# An antibody against an AbiEi family antitoxin domain

The target is a type IV toxin-antitoxin system AbiEi family antitoxin domain-containing protein from Gordonia; the sequence may be one domain of it. The binder is an antibody Fv, with one heavy and one light variable domain.

Target: MSTAPALRRLALARDGVITAAEAREHGLSRASVGRRVNSGEWVRASSGVYRLADHPVTARTRTRLAALQVSGMPSSPDLRPHGGTGS

Starting design: VH: EVQLVESGGGLVQPGGSLRLSCATSGYISSSSEMHWMRQAPGKGLEWVAGIFVGSGYTSYADSVKGRFTISVDKSKNTLYLQMNSLRAEDTAVYYCARIDYDDDDNSELPLAVWGQGTLVTVSS VL: DIQMTQSPSSLSASVGDRVTITCRASQDINSYLNWYQQKPGKAPKLLIYYADNLESGVPSRFSGSGSGTDYTLTISSLQPEDFATYYCQQSNTLPLTFGAGTKVEIK

Folding the sequences together gives this model.
């Protein structure tokens, strides 16, 4: 039995959702994020936006995912408005 | 080995304020979660507040929301708990504890290390 | 909030006895369950994490089991140094919540 997955509590506090930017803020590498997606622990919802596979997709979850799709921003800043085009 | 030392406890009147500190012997990294727990005399353990150091996201027990503020000063390797509008039921030993993430296997280390505690007494 | 119901609240046992302490969560906590030992005047000490993983340095007479909402701490052969209060704690969701504790007294 392995140890508990990192950032699960943060994702649960955000309706089961976590972003690539949040993962990097907490020191998770791109490889670490990729392993979670590949194992099925996380499900990619849109570019740079993930959800916990075992968390129900609630109305709050859908609202948060929709808001993050509008923002669509990768974790790096640029001079365009956050949420960019075509995320 | 990381060590945690709480300080700042004492006797205070209801309605007063205190700031607790939790000094760490190691760096507080963005891969850390830090928490305050408390234990009233002769009672069980209660979670008070937590902070995800990377994002600064904070969370509080309902009993302390609006009165307590958790924060981290990474340059001083110190976690704080600002306690305002103190009540008699806030009387407890306060402990800090830390969770780190292990990036290699994508998992967290449990709340294995707690400080020794600092006593807060709220009394007329 | 996830409520943790721990039983019994206290027990007395002899050295060598097998001791079982149970913890029930008000909803599924996905094995994100820790067990702590606390002796008077001391900070809690982690014994078991993620339901059944023994923390380094903890004697092998301690074990954890369970899943979903029901979890158990077992001491296979109680020793005099095991006199303490034991707490379960869920780490699935915030707020973190603890059981009320089980005081183990050795006859």
């Amino acid at each position: 039995m392995s140890t508990a997955p990192a950032l699960r509590r943060l994702a649960l506090a955000r309706d089961g959702v976590i972003t690539a930017a949040e993962a990097r803020e907490h020191g998770l590498s791109r490889a670490s994020v990729g392993r979670r997606v590949n194992s099925g622990e996380w499900v990619r919802a849109s570019s740079g936006v993930y959800r916990l596979a075992d968390h129900p997709v609630t109305a709050r979850t859908r609202t948060r995912l929709a808001a993050l799709q509008v923002s669509g921003m990768p974790s790096s800043p640029d001079l365009r408005p956050h949420g960019g085009t075509g995320s | 080995e990381v060590q945690l030392v709480e300080s700042g406890g004492g006797l205070v009147q209801p309605g007063g304020s205190l700031r607790l500190s939790c000094a760490t012997s190691g760096y507080i990294s963005s891969s850390s979660e830090m928490h305050w727990m408390r234990q009233a005399p002769g009672k069980g353990l209660e979670w008070v507040a937590g902070i995800f150091v990377g994002s600064g996201y904070t969370s509080y027990a309902d009993s302390v929301k609006g009165r307590f503020t958790i924060s981290v000063d990474k340059s001083k390797n110190t976690l704080y708990l600002q306690m305002n509008s103190l009540r008699a039921e806030d009387t407890a030993v306060y402990y800090c504890a830390r969770i780190d993430y292990d990036d290699d296997d994508n998992s967290e280390l449990p709340l294995a290390v707690w400080g020794q505690g600092t006593l807060v007494t709220v009394s007329s | 909030d996830i409520q943790m119901t721990q039983s019994p609240s206290s027990l007395s046992a002899s050295v060598g006895d097998r001791v079982t302490i149970t913890c029930r969560a008000s909803q599924d906590i996905n094995s994100y369950l820790n067990w702590y030992q606390q002796k008077p005047g001391k900070a809690p000490k982690l014994l078991i994490y993620y339901a059944d993983n023994l923390e380094s340095g903890v004697p092998s007479r301690f074990s954890g089991s369970g899943s979903g909402t029901d979890y158990t701490l077992t001491i296979s052969s109680l020793q005099p140094e095991d006199f303490a209060t034991y707490y379960c704690q869920q780490s699935n969701t915030l707020p973190l919540t603890f059981g009320a504790g089980t005081k183990v007294e050795i006859k």

Structures and outcomes alike are computed, by a model that judges predicted interfaces; nothing here is measured. Residues are numbered sequentially along each chain as shown, not by an antibody scheme.

The site on the target combines the loop from M1 to L7, the helix residues R8 to A13, the stretch from E25 to S29, and a second helix from S32 to R36. It is rich in arginine: R8, R9, R35 and R36 all lie within it. In the starting design, heavy E33 and heavy E108 both form salt bridges with target R9. Heavy F52 and Y57 pack against target L10, the third heavy CDR runs along both the first loop and the second helix, and light Y32 covers target A4, P5 and R8.

Each candidate below is compared with the best design so far, which at first is the starting design.

## 1. Heavy E108L

Problem: Heavy E108 sits in CDR-H3, close to target A4 and R9. What happens when leucine replaces it?

Solution: Predicted affinity falls sharply, and the change is dropped. E108 pairs backbone to backbone with target A4, packs on it, and forms a salt bridge with target R9. With L108 the model finds no reliable placement for the residue. A likely reason is charge: leucine has none to offer R9.

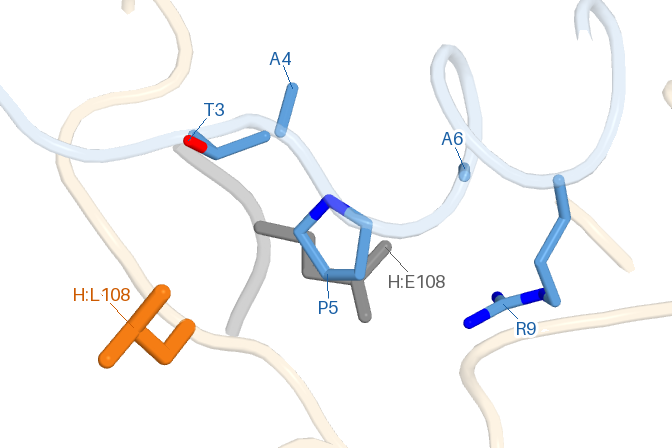
Heavy E108L, with the old side chain in gray, the new one in orange and target residues, including A4 and R9, in blue. These views use one predicted model apiece and draw its polar contacts as dashes; only those that persist from model to model count as bonds in the text.

## 2. Light S91E

Problem: Light S91 is in CDR-L3, beside target R9. Glutamate is larger and negatively charged. Does it help here?

Solution: No; the predicted affinity drops a long way, and S91 stays. S91 uses its backbone to hydrogen-bond with target R9, while E91 has no dependable position in the model. Opposite charge alone would favor glutamate near an arginine, so its greater size is the likelier problem.

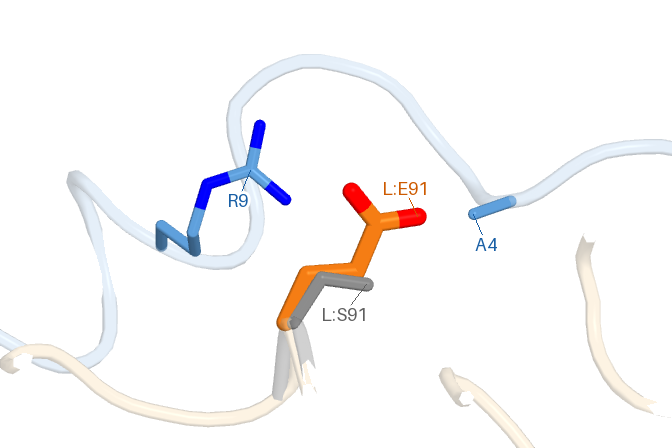
Light S91E, laid onto the earlier design's pose, with target A4 and R9.

## 3. Light N53K

Problem: Light N53 lies in CDR-L2, at the edge of the site near target S2. What does a lysine do there?

Solution: Predicted affinity stays about level, so the best design so far is unchanged and N53 is kept. N53 makes only slight contact with target S2, and K53 settles on nothing in particular. The hydrogen bond from heavy S30 to the backbone of target E25 also disappears. The position probably contributes too little in this design for the swap to matter.

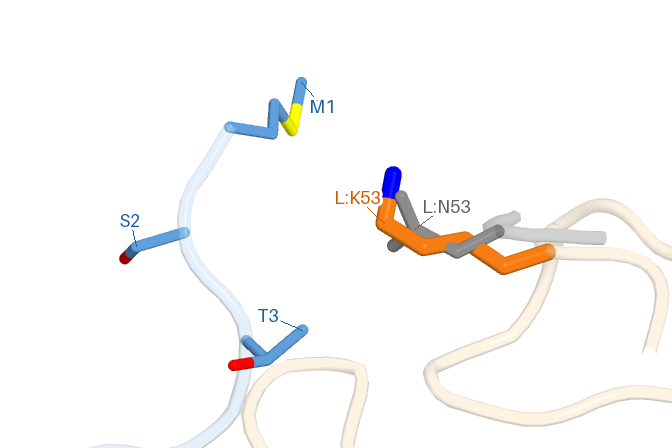
Light N53K, with target M1, S2 and T3.

## 4. Heavy S30Y

Problem: Heavy S30 is in CDR-H1, where its side chain hydrogen-bonds to the backbone of target E25. Tyrosine keeps a hydroxyl but adds a large ring. Is that a good trade?

Solution: Predicted affinity falls, plainly though not drastically, and serine remains. The model cannot place Y30 with any certainty. Candidate 3 loses the same S30 hydrogen bond and holds level, so the added bulk is a better suspect than the missing bond.

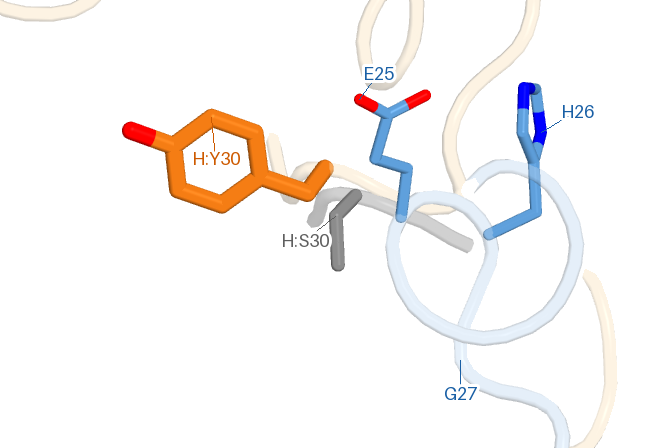
Heavy S30Y, with target E25, H26 and G27.

## 5. Heavy S30F

Problem: The same heavy position now receives phenylalanine, about as large as tyrosine but without the hydroxyl. How does it compare?

Solution: It fares worse still: the drop in predicted affinity is large, and the change is not kept. The bond from S30 to the backbone of target E25 has no replacement, and F30 has no trustworthy pose. Bulk again seems to be the trouble, and the nonpolar ring may add to it.

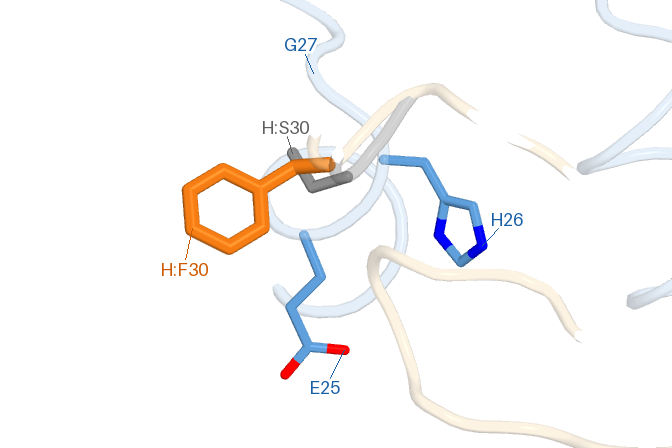
Heavy S30F, with target E25, H26 and G27.

## 6. Heavy E33L

Problem: Heavy E33, in CDR-H1, forms a salt bridge with target R9, as heavy E108 does. Can leucine stand in for it?

Solution: Predicted affinity falls sharply, so E33 stays. Its one listed contact is that salt bridge, and the model gives L33 no settled place at the interface. As with E108L, the loss of negative charge facing R9 is the probable cause.

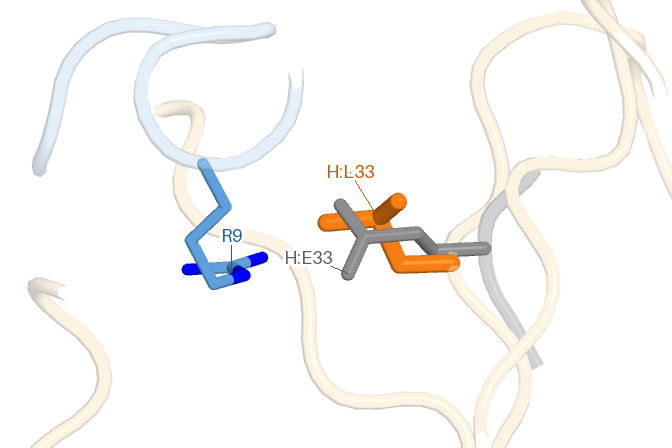
Heavy E33L, laid onto the earlier design's pose, with target R9.

## 7. Heavy N106D

Problem: Heavy N106, in CDR-H3, meets the second helix: it hydrogen-bonds with target S32 and R36 and packs on R36. Aspartate is nearly the same size but carries a negative charge. Does the charge pay off?

Solution: Predicted affinity falls, and asparagine is retained. D106 gains a salt bridge with target R36 but loses the hydrogen bonds and the packing. Elsewhere, heavy Y101 now packs on target L28 and heavy E108 on P5, while heavy S30 loses its bond to E25. The new charge apparently does not repay the lost polar contacts.

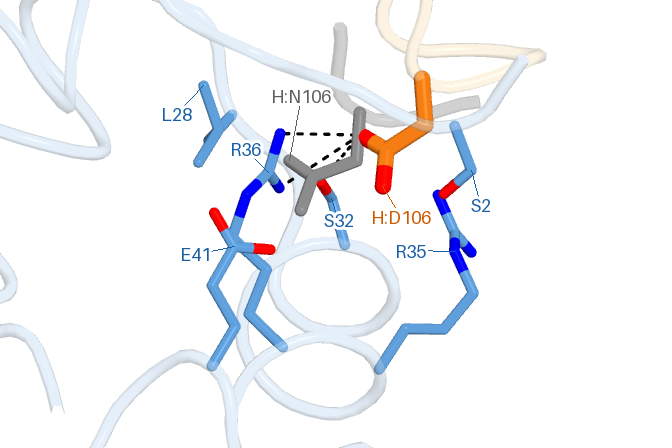
Heavy N106D, with target residues including S32, R35 and R36.

## 8. Light N92T

Problem: Light N92, in CDR-L3, hydrogen-bonds with target R8. Threonine is also polar, but shorter. Is it close enough?

Solution: It is not, by a wide margin: predicted affinity falls far, and N92 is kept. T92 has no firm position in the model, and the bond to R8 goes with it. The shorter side chain may simply not reach R8.

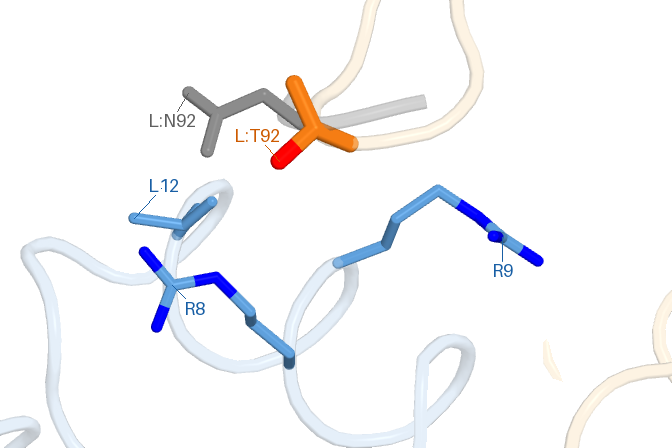
Light N92T, with target R8, R9 and L12.

## 9. Light N30P

Problem: Light N30 is in CDR-L1 and only grazes target R8. What does a proline do at such a lightly used position?

Solution: Predicted affinity rises by a large step, and this becomes the best design so far. P30 itself does little more than N30, brushing target R8 and D54. The gains lie elsewhere: light Y32 hydrogen-bonds to the backbone of target P5, heavy N106 packs on S32, and the backbone of heavy D103 bonds to S32. Proline is rigid and may steady the loop that also holds Y32, though the contacts do not prove it.

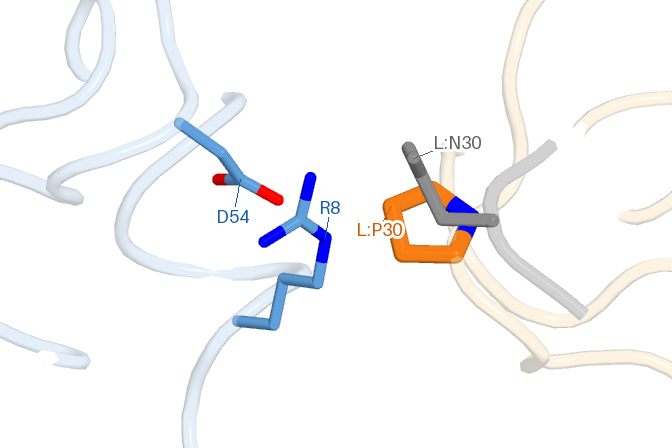
Light N30P, with target R8 and D54.

## 10. Heavy N106W

Problem: In the new best design, heavy N106 pairs with the backbone of target A6, packs on L28, S32 and R36, and hydrogen-bonds to the backbone of S32. Its own backbone also bonds to R36. Can a tryptophan do more?

Solution: Predicted affinity falls sharply, and N106 stays. W106 keeps only the backbone links to target A6 and R36. Heavy S107 gains packing on T3, but heavy Y101 leaves H26 and heavy D103 loses S32. The large, mostly nonpolar side chain seems a poor substitute for a compact polar one.

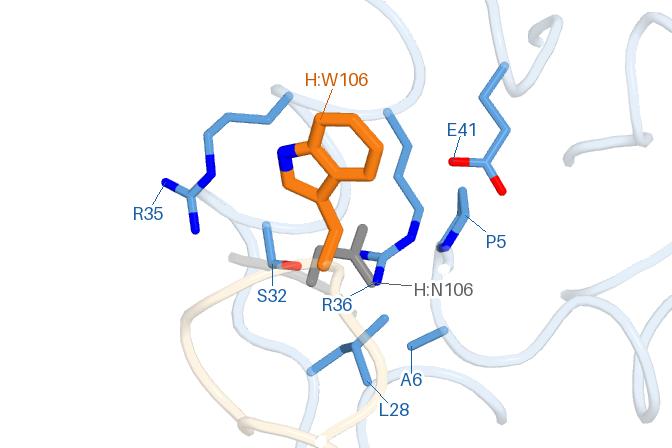
Heavy N106W, with target residues including A6, L28, S32 and R36.

## 11. Light P30F

Problem: Light P30 makes only slight contact with target R8 and D54. Would a large aromatic ring use the space better?

Solution: Predicted affinity drops heavily, and proline stays. The model offers no believable pose for F30. So little contact is at stake that the contacts cannot explain the size of the fall; phenylalanine's bulk and its lack of proline's rigidity are both possible causes.

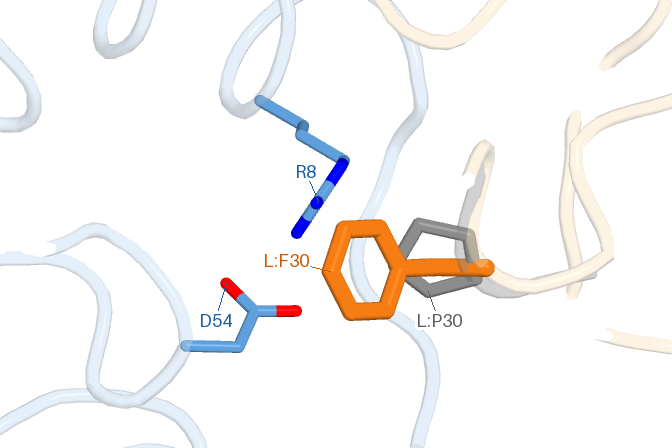
Light P30F, with target R8 and D54.

## 12. Heavy N106D

Problem: Aspartate returns to heavy 106, now in the design that carries light P30. Does the new setting alter the answer?

Solution: Predicted affinity falls again, to a moderate degree, and asparagine is kept. This time D106 holds on to much: the pairing with target A6, packing on L28 and S32, a hydrogen bond to S32, and salt bridges with both R35 and R36. Heavy S107 also packs on T3. Against that, heavy D103 loses S32, heavy D104 loses R35, and light Y50 no longer packs on P5. These neighboring losses may outweigh the added charge, but the contacts leave the matter open.

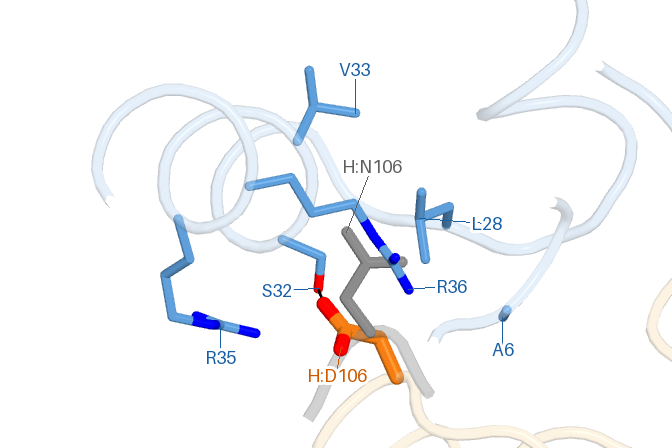
Heavy N106D in the design with light P30, with target residues including A6, S32, R35 and R36.

## 13. Light T93I

Problem: Light T93, in CDR-L3, lightly touches target R9 and L12. Isoleucine is larger and nonpolar. Does it improve the fit?

Solution: Predicted affinity barely moves, so T93 remains. I93 does pack on target L12, as a nonpolar side chain might, yet that contact brings no visible benefit.

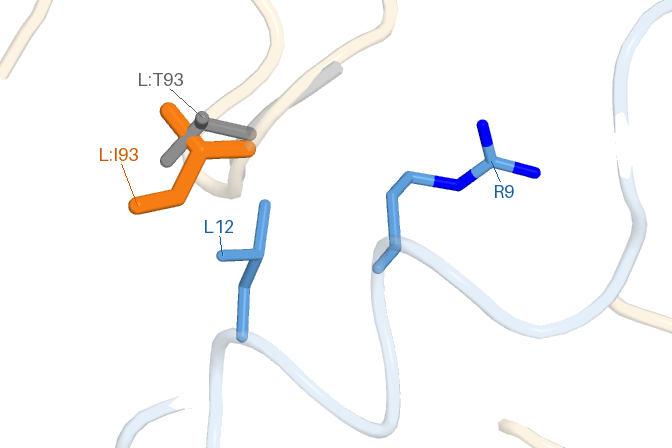
Light T93I, with target R9 and L12.

## 14. Heavy I99K

Problem: Heavy I99, in CDR-H3, has slight contact with target R9. What if it becomes lysine?

Solution: Predicted affinity falls a long way, and I99 is kept. K99 finds no stable place in the model. Lysine and R9 are both positively charged, so repulsion is a reasonable explanation.

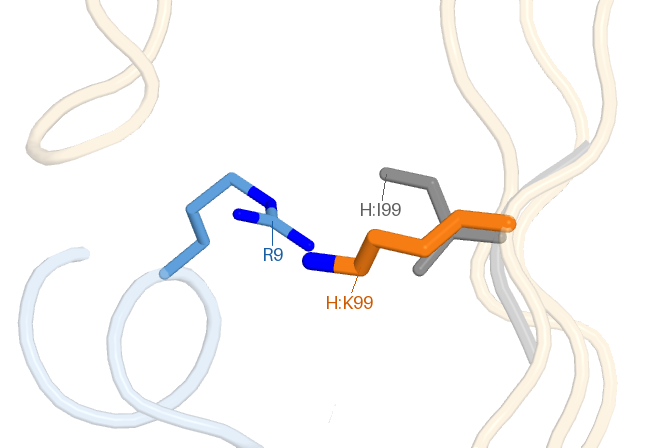
Heavy I99K, laid onto the earlier design's pose, with target R9.

## 15. Heavy F52Y

Problem: Heavy F52, in CDR-H2, packs on target R9 and L10. Tyrosine keeps the ring and adds a hydroxyl. Is the addition useful?

Solution: Predicted affinity rises, and the candidate becomes the best design so far. Y52 still packs on target L10, adds H26, and hydrogen-bonds to the backbone of L10, though it gives up its packing on R9. Heavy S55 now packs on E25, and heavy N106 gains bonds to A6 and S32, while heavy Y57 loses A13. The hydroxyl probably helps by adding a polar contact without costing the aromatic one.

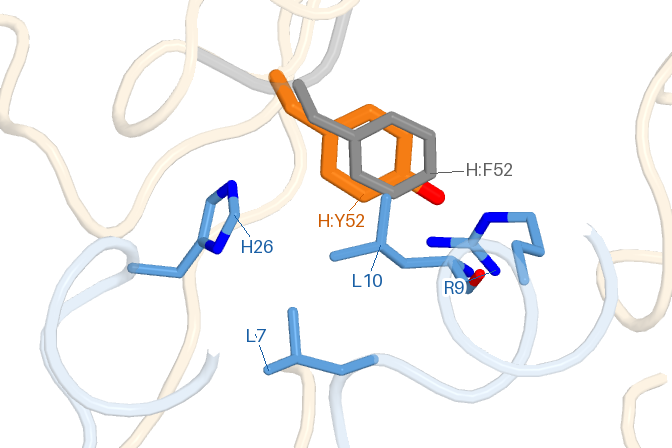
Heavy F52Y, with target L7, R9, L10 and H26.

## 16. Heavy S31L

Problem: Heavy S31, in CDR-H1, lies lightly against target H26 and G27. Can leucine fill in there?

Solution: Predicted affinity falls sharply, and serine stays. L31 has no dependable pose. Leucine is bulkier than serine and cannot hydrogen-bond through its side chain, and either trait could be at fault.

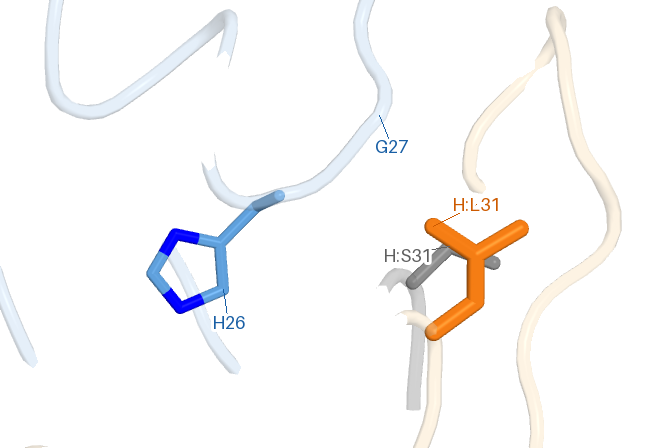
Heavy S31L, with target H26 and G27.

## The best design overall

The overall best is the starting design with two changes, light N30P and heavy F52Y. Its predicted affinity is far above that of the start.

Final design: VH: EVQLVESGGGLVQPGGSLRLSCATSGYISSSSEMHWMRQAPGKGLEWVAGIYVGSGYTSYADSVKGRFTISVDKSKNTLYLQMNSLRAEDTAVYYCARIDYDDDDNSELPLAVWGQGTLVTVSS VL: DIQMTQSPSSLSASVGDRVTITCRASQDIPSYLNWYQQKPGKAPKLLIYYADNLESGVPSRFSGSGSGTDYTLTISSLQPEDFATYYCQQSNTLPLTFGAGTKVEIK

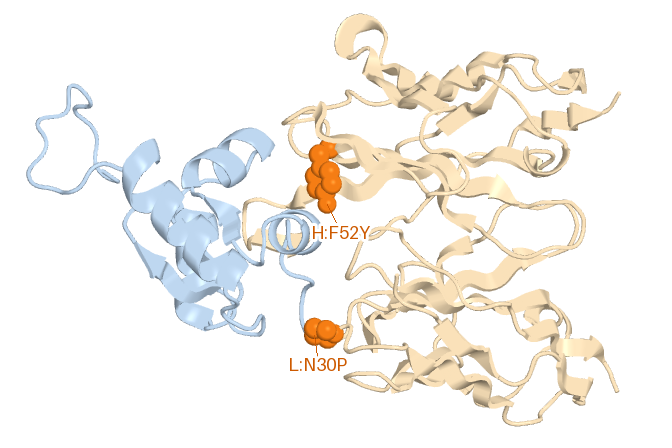
The whole final complex, target in pale blue and binder in pale orange, with the side chains that differ from the start as orange spheres.

## What this target wants from a binder

The predictions favor negative charge facing target R9. Heavy E33 and E108 both supply it, and leucine fails badly at either position. A lysine nearby, at heavy 99, is also strongly disfavored. Yet acid is not welcome everywhere near an arginine: light S91 does not tolerate glutamate, and heavy N106 beats aspartate in both settings tried, as well as tryptophan.

Heavy 30 and 31, facing target E25 to G27, favor small, polar serine; the larger side chains tried there all lose. Heavy 52 favors an aromatic ring with a hydroxyl, which reaches target L10 and H26. Light 92 favors asparagine for target R8, and threonine does not replace it. Light 30 favors proline over both asparagine and phenylalanine, probably through its effect on the loop rather than through direct contact.

Light 53 and 93 look tolerant, with one caution: N53K was tried only in the starting design, and in the final one N53 does contact target M1 and S2. The tyrosines at heavy 101, light 32 and light 50 pack along the target's first loop in the final model, but no change tests them, so their importance remains a guess.